# Substitutions in a nanobody designed against a Mediator subunit 15 KIX domain protein

Target sequence: MRMVSRRSERVEPPPPHFPNWRAQLDPASRSRIINKIMETLRRHLPISGPEGLIELQKIAVRFEEKIFDSASSQTDYLRKLSLKMLTMETKSQSTGGHNSSQASSAT

Starting nanobody sequence: EVKLVESGGGLVQPGGSLRLSCAASGSISDFIYMGWYRQTPGKQRDLVADIYIAGLARYGDSVKGRFTISRDNTKNTVYLQMNSLKPEDTAVYYCYGYDWDGDNYWGQGTQVTVSS

Folding the sequences together gives this model.
Amino acid sequence: MRMVSRRSERVEPPPPHFPNWRAQLDPASRSRIINKIMETLRRHLPISGPEGLIELQKIAVRFEEKIFDSASSQTDYLRKLSLKMLTMETKSQSTGGHNSSQASSAT
Amino acid sequence: EVKLVESGGGLVQPGGSLRLSCAASGSISDFIYMGWYRQTPGKQRDLVADIYIAGLARYGDSVKGRFTISRDNTKNTVYLQMNSLKPEDTAVYYCYGYDWDGDNYWGQGTQVTVSS
């Protein structure tokens, strides 16, 4: 019996929590979602110009990060994103003078 | 329930300074942007300044160089430093906030009076 031995290093079951779903979501998928968030935010925020686009990207990244960090699974992540985007789309944008160029189309 | 609470208004002489504060009270949610509008009787509310969560600020033309907006994201509080005040700055100043759900919030306003 010269296998010298076999030793099985695997022993106990994995921890009670499941694998990290975040490792399975690739960066390209997150970038596409961030771009979708940017598009939605741009329709509702009075933000423009080069500095505005940089700010908008930072907002979209922060928006996505908050949902990514709070979600319990990929399904939950996508559900929370969809709900937040739908909520923003269905609510009226304030007309408190943020974007005067859009006021001309409000007739 | 979230409410915006202004403070710091009052009477000041021309050339003087005031600092307005606006804090969210109650259950708090992050605001994408916060800011200040002002209104004189018979006129529409005009943008004074606003500031986005990552720091981009915008100013109305009549206050550029005299007013400075800042925010403390950990307190959901926005500040307006008003320097070189003029009689034309006399108005009711309203705090404004826009949250992550797309909801709009207005304060009840604080009076600023610039008079010799």

The target was a Mediator complex subunit 15 KIX domain-containing protein from Stephania. Its site comprised hydrophobic residues, including Leu45, Ile47, Ile59 and Phe63, alongside acidic Glu55 and basic Arg62, Lys66, Lys84 and Lys91. Numbering is sequential along each chain and follows no antibody scheme.

All structures and binding changes were computed, not measured. Each variant was built on the working design, the best up to that point, and compared with it.

## Ile53 to Tyr

Binder Ile53, in CDR2, rested against target Arg62. Tyrosine appeared to improve predicted binding and was kept. It added hydrogen bonds to target Arg62 and, through its backbone, Glu55. Its ring probably suited arginine's flat guanidinium group.

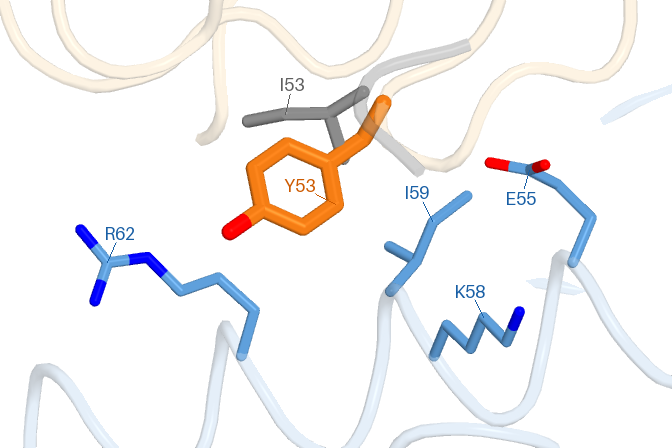
Ile53 to Tyr, with the old side chain gray, the new one orange, and target Glu55, Lys58, Ile59 and Arg62 blue. Only one of the repeated predictions is pictured each time, with dashes for its possible hydrogen bonds; the discussion ignores those that don't recur across predictions.

## Tyr53 to Glu

Glutamate replaced Tyr53, which hydrogen-bonded to target Glu55 and Arg62. The variant was predicted to bind far more loosely and was discarded. Glu53 formed a salt bridge with Arg62, but binder Trp100 lost contact with that arginine. Charge pairing apparently could not replace aromatic packing.

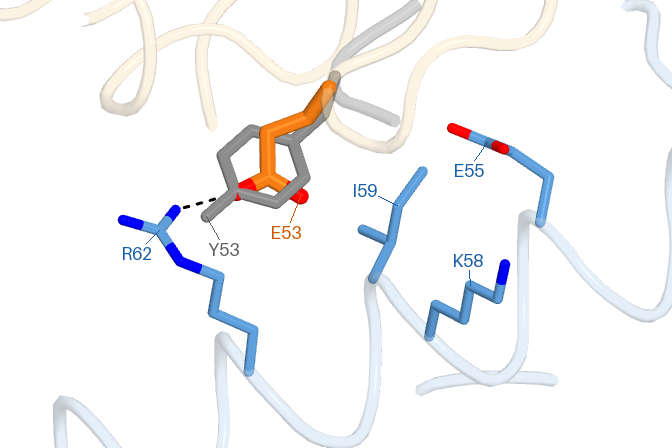
Tyr53 to Glu, with target Ile59 and Arg62.

## Ala54 to Thr

Ala54, in CDR2, touched target Lys58 and made a backbone hydrogen bond to Glu55. The predicted outcome of threonine was a large loss, so alanine stayed. Thr54 still hydrogen-bonded to Glu55, but the binder shifted and its Asp30 lost salt bridges to target Arg62 and Lys66. A branched side chain may have been too bulky.

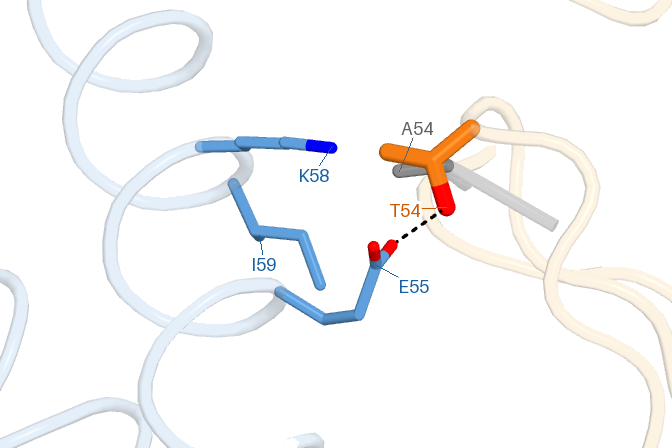
Ala54 to Thr, with target Glu55 and Lys58.

## Asp50 to Glu

Asp50, in CDR2, hydrogen-bonded to target His98. Glutamate appeared to improve modelled binding and was carried forward. It only grazed target Pro46 and His98, while binder Arg58 gained packing against target Pro46 and Ile47, and binder Asp30 lost its salt bridges. These mixed changes did not clearly explain the gain.

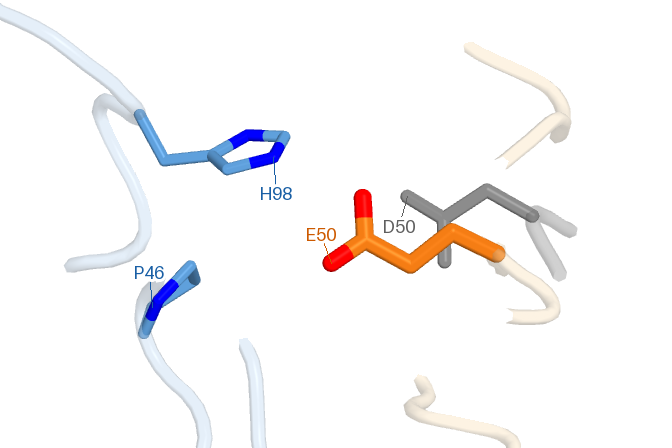
Asp50 to Glu, with target Pro46 and His98.

## Ile32 to Met and Gly102 to Gln

Ile32, in CDR1, contacted target Ile59, and Gly102, in CDR3, brushed target Lys91. The double variant was a tighter predicted binder and became the working design. In a shifted pose, Met32 reached target Leu41, Ile59 and Phe63, while binder Gln102 met target Thr87 and made a backbone hydrogen bond to Lys91. Either longer side chain could have helped by filling space.

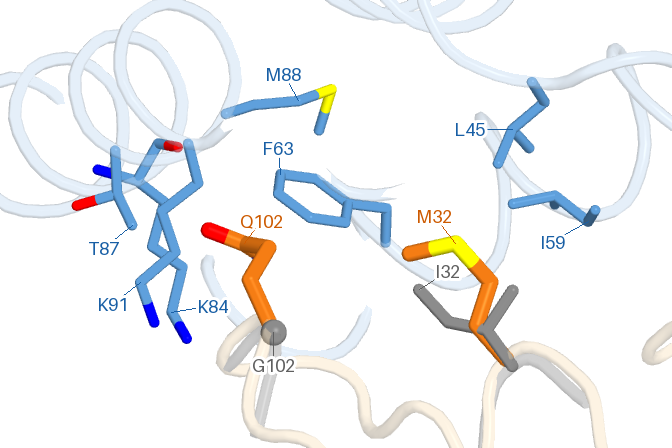
Ile32 to Met and Gly102 to Gln, with target Ile59, Phe63, Thr87 and Lys91.

## Ala54 to Pro and Asn104 to Ser

Ala54 bonded through its backbone to target Glu55, whereas Asn104, in CDR3, had no stable contact. The computed outcome was a large loss, and neither substitution was kept. No reliable complex emerged. Proline lacks an amide hydrogen and may have broken the Glu55 bond, although its effect was not isolated.

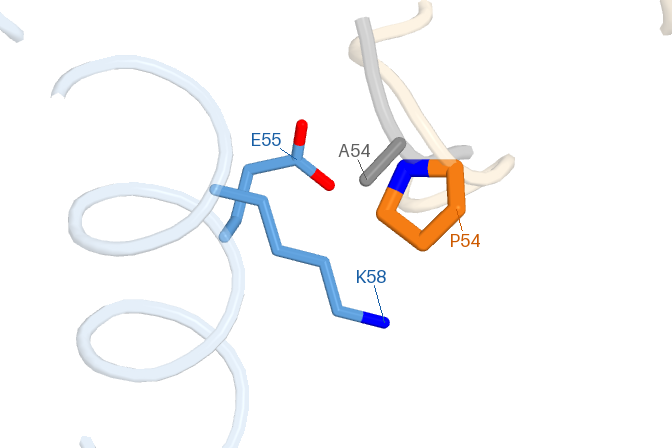
Ala54 to Pro, laid onto the earlier design's pose, with target Glu55 and Lys58.

## Leu56 to Ile

Leu56, in CDR2, lay against target Ile47 and Glu55. Isoleucine appeared to leave predicted binding about the same and was not adopted. It exchanged target Ile47 for Glu51 but preserved a backbone hydrogen bond to Glu55, which perhaps mattered more than side-chain shape.

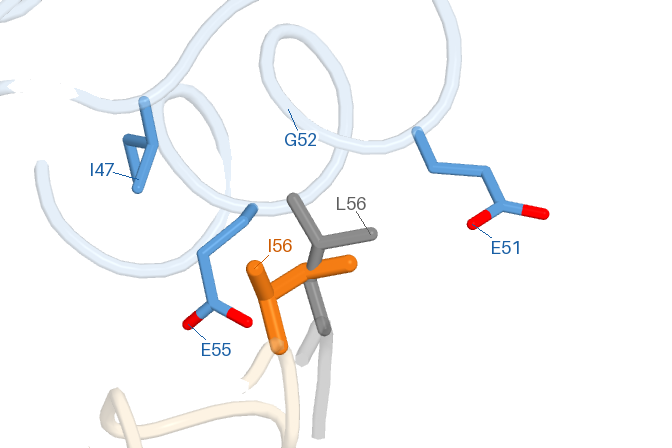
Leu56 to Ile, with target Ile47, Glu51 and Glu55.

## Glu50 to Gln and Arg58 to Tyr

In CDR2, Glu50 skimmed target Pro46 and Arg58 packed against it. The variant was predicted to bind about as tightly as the working design, which was retained. Gln50 remained marginal, and Tyr58 contacted target Pro46 and Ile47. Neither original charge seemed essential.

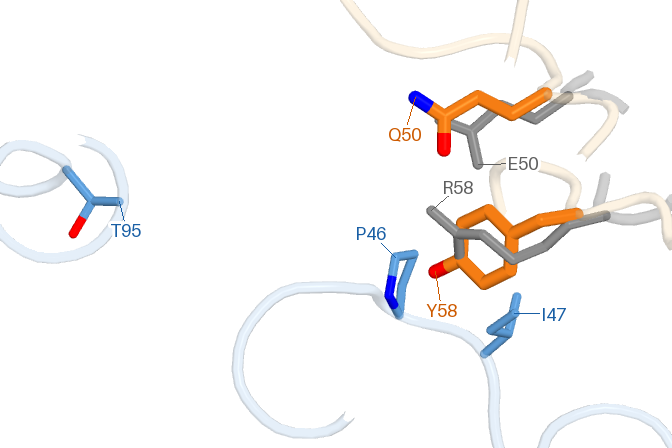
Glu50 to Gln and Arg58 to Tyr, with target Pro46 and Ile47.

## Asp101 to Glu

Asp101, in CDR3, formed a salt bridge with target Lys84. The predicted outcome of glutamate was essentially no change, and aspartate stayed. The bridge survived a shift in pose, suggesting that either acid could serve.

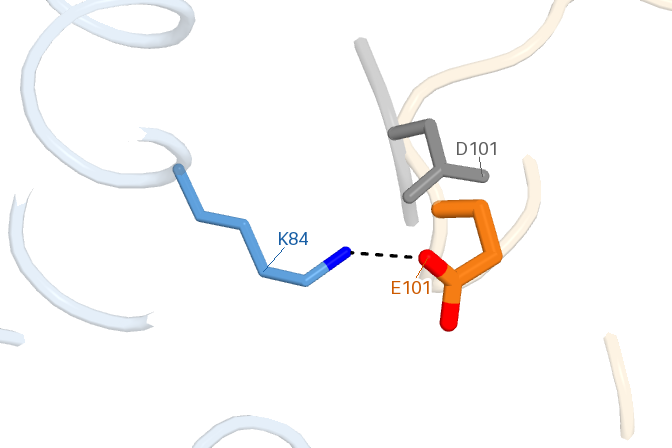
Asp101 to Glu, with target Lys84.

## Asn104 to His

Binder Asn104 had no consistent partner on the target. Histidine appeared to have no real effect on computed binding and was set aside. It scarcely reached target Thr95, consistent with a peripheral position.

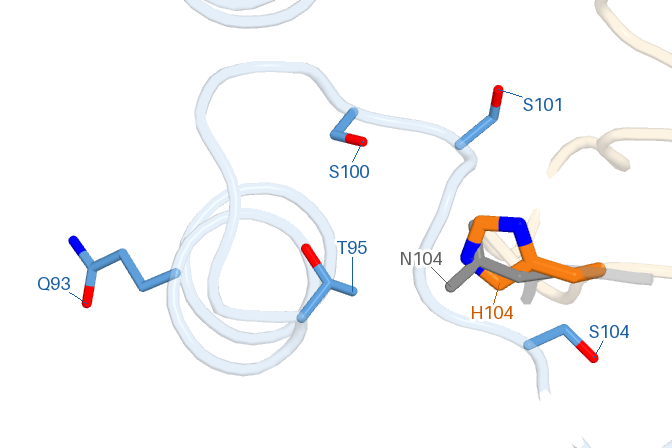
Asn104 to His, with target Gln93 and Thr95.

## Tyr52 to Pro

Tyr52, in CDR2, lay against target Leu45, Ile47, Glu55 and Ile59. The proline variant was a far looser predicted binder and was dropped. Pro52 touched only Glu55, and binder Tyr53 and Ala54 lost their backbone bonds to that residue. Proline probably both removed hydrophobic packing and distorted the loop.

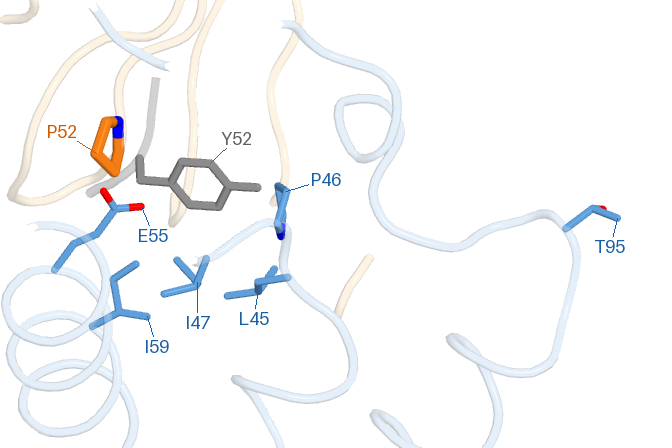
Tyr52 to Pro, with target Leu45, Ile47, Glu55 and Ile59.

## Met32 to Asp and Tyr52 to Asn

Together, Met32 and Tyr52 covered target Leu41, Leu45, Ile47, Ile59 and Phe63. The modelled outcome of replacing both was a large loss, so both stayed. The variant could not be placed reliably. Small polar side chains presumably suited this hydrophobic surface poorly, though their separate effects were unresolved.

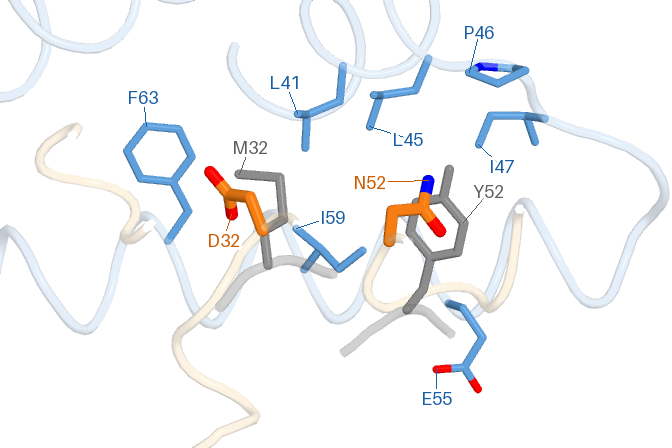
Met32 to Asp and Tyr52 to Asn, with target Leu41, Leu45, Ile59 and Phe63.

## Met32 to Ile and Tyr98 to His

Met32 contacted target Leu41, Ile59 and Phe63, while Tyr98, in CDR3, had no persistent contact. The pair appeared to leave predicted binding about level and was not kept. Ile32 reached only Ile59, and His98 found no steady partner. Methionine's extra reach therefore seemed dispensable.

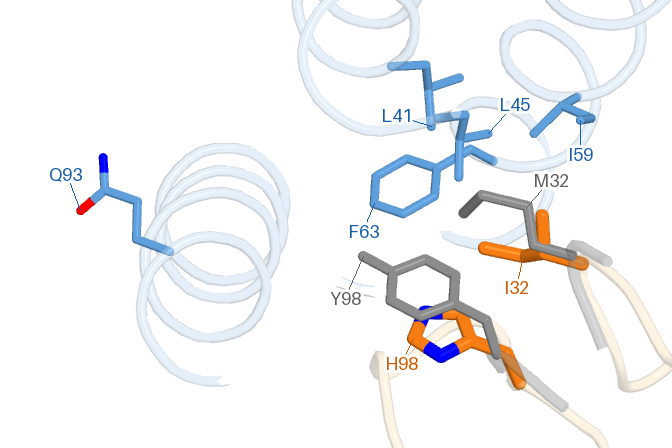
Met32 to Ile and Tyr98 to His, with target Leu41, Ile59 and Phe63.

## Gly55 to Leu

Binder Gly55, in CDR2, made a backbone hydrogen bond to target Glu55. The leucine variant was expected to bind far more loosely and was discarded. It gave no dependable complex. The turn may have required glycine's small size or backbone flexibility.

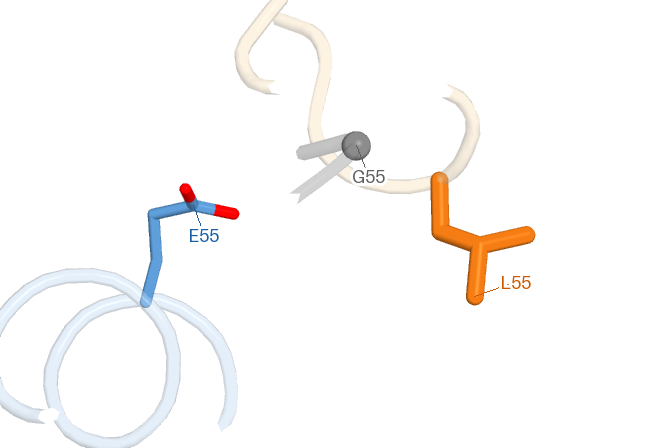
Gly55 to Leu, laid onto the earlier design's pose, with target Glu55.

## Tyr53 to Ile

Tyr53 rested on target Arg62 and bonded through its backbone to Glu55. The predicted outcome of restoring isoleucine was a loss, so tyrosine remained. Ile53 kept both contacts and added target Ile59, so contacts alone did not explain the result, although it again suggested a preference for a ring beside Arg62.

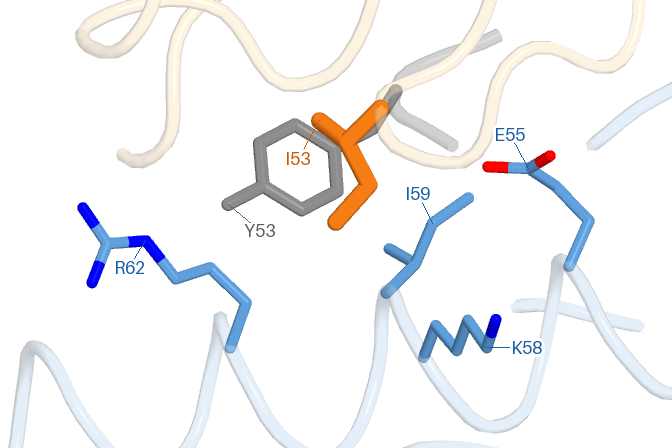
Tyr53 to Ile, with target Glu55, Ile59 and Arg62.

## Tyr98 to His and Asp101 to Tyr

Tyr98 lacked a stable contact, while Asp101 paired with target Lys84. The substitutions appeared to impair predicted binding severely and were dropped. No trustworthy pose was found. Because His98 had been tolerated in another pairing, replacing the acid with a bulky ring was the likelier cause.

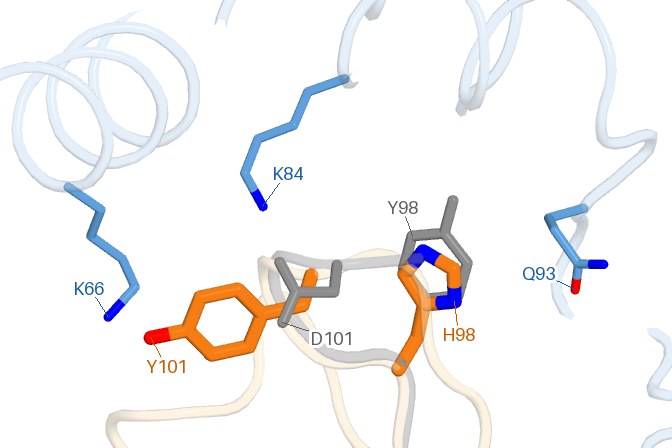
Tyr98 to His and Asp101 to Tyr, laid onto the earlier design's pose, with target Lys66, Lys84 and Gln93.

## Tyr52 to His

Histidine replaced Tyr52, which contacted target Leu45, Ile47, Glu55 and Ile59. The variant was a far looser binder in the prediction and was not kept. Its placement was uncertain. A smaller, more polar ring probably could not cover the same hydrophobic surface.

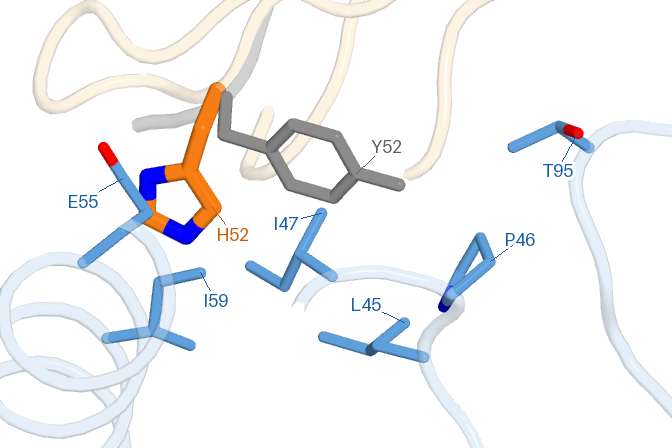
Tyr52 to His, with target Leu45, Ile47, Glu55 and Ile59.

## The final design and what the predictions favored

The best design carried Ile32 to Met, Asp50 to Glu, Ile53 to Tyr and Gly102 to Gln. It was predicted to bind far better than the starting nanobody, with a confidently modelled interface.

Final sequence: EVKLVESGGGLVQPGGSLRLSCAASGSISDFMYMGWYRQTPGKQRDLVAEIYYAGLARYGDSVKGRFTISRDNTKNTVYLQMNSLKPEDTAVYYCYGYDWDQDNYWGQGTQVTVSS

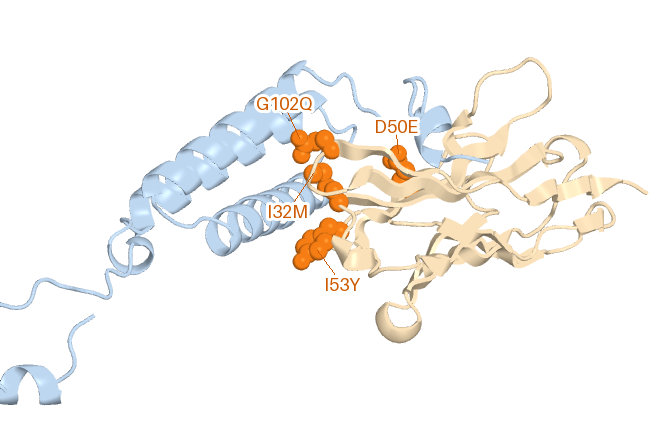
The final complex, with the target pale blue, the binder pale orange and the substituted side chains as orange spheres.

The predictions favored a CDR2 loop whose backbone, from positions 53 to 56, hydrogen-bonded to target Glu55, with small residues at 54 and 55. They preferred tyrosine at 52, over target Leu45, Ile47 and Ile59, and at 53, against target Arg62. A hydrophobic methionine or isoleucine suited binder position 32.

In CDR3, the favored design placed an acid at 101 opposite target Lys84 and glutamine at 102 against target Thr87. Binder Trp100, on target Ile59 and Phe63, and binder Asp103, paired with target Lys91, were never varied. Binder position 50 favored glutamate over aspartate and accepted glutamine, while 56, 58 and 104 tolerated some change.

The predictions argued against proline or larger residues at binder positions 54 and 55, small or polar replacements over the hydrophobic patch, glutamate at 53, and probably loss of the acid at 101.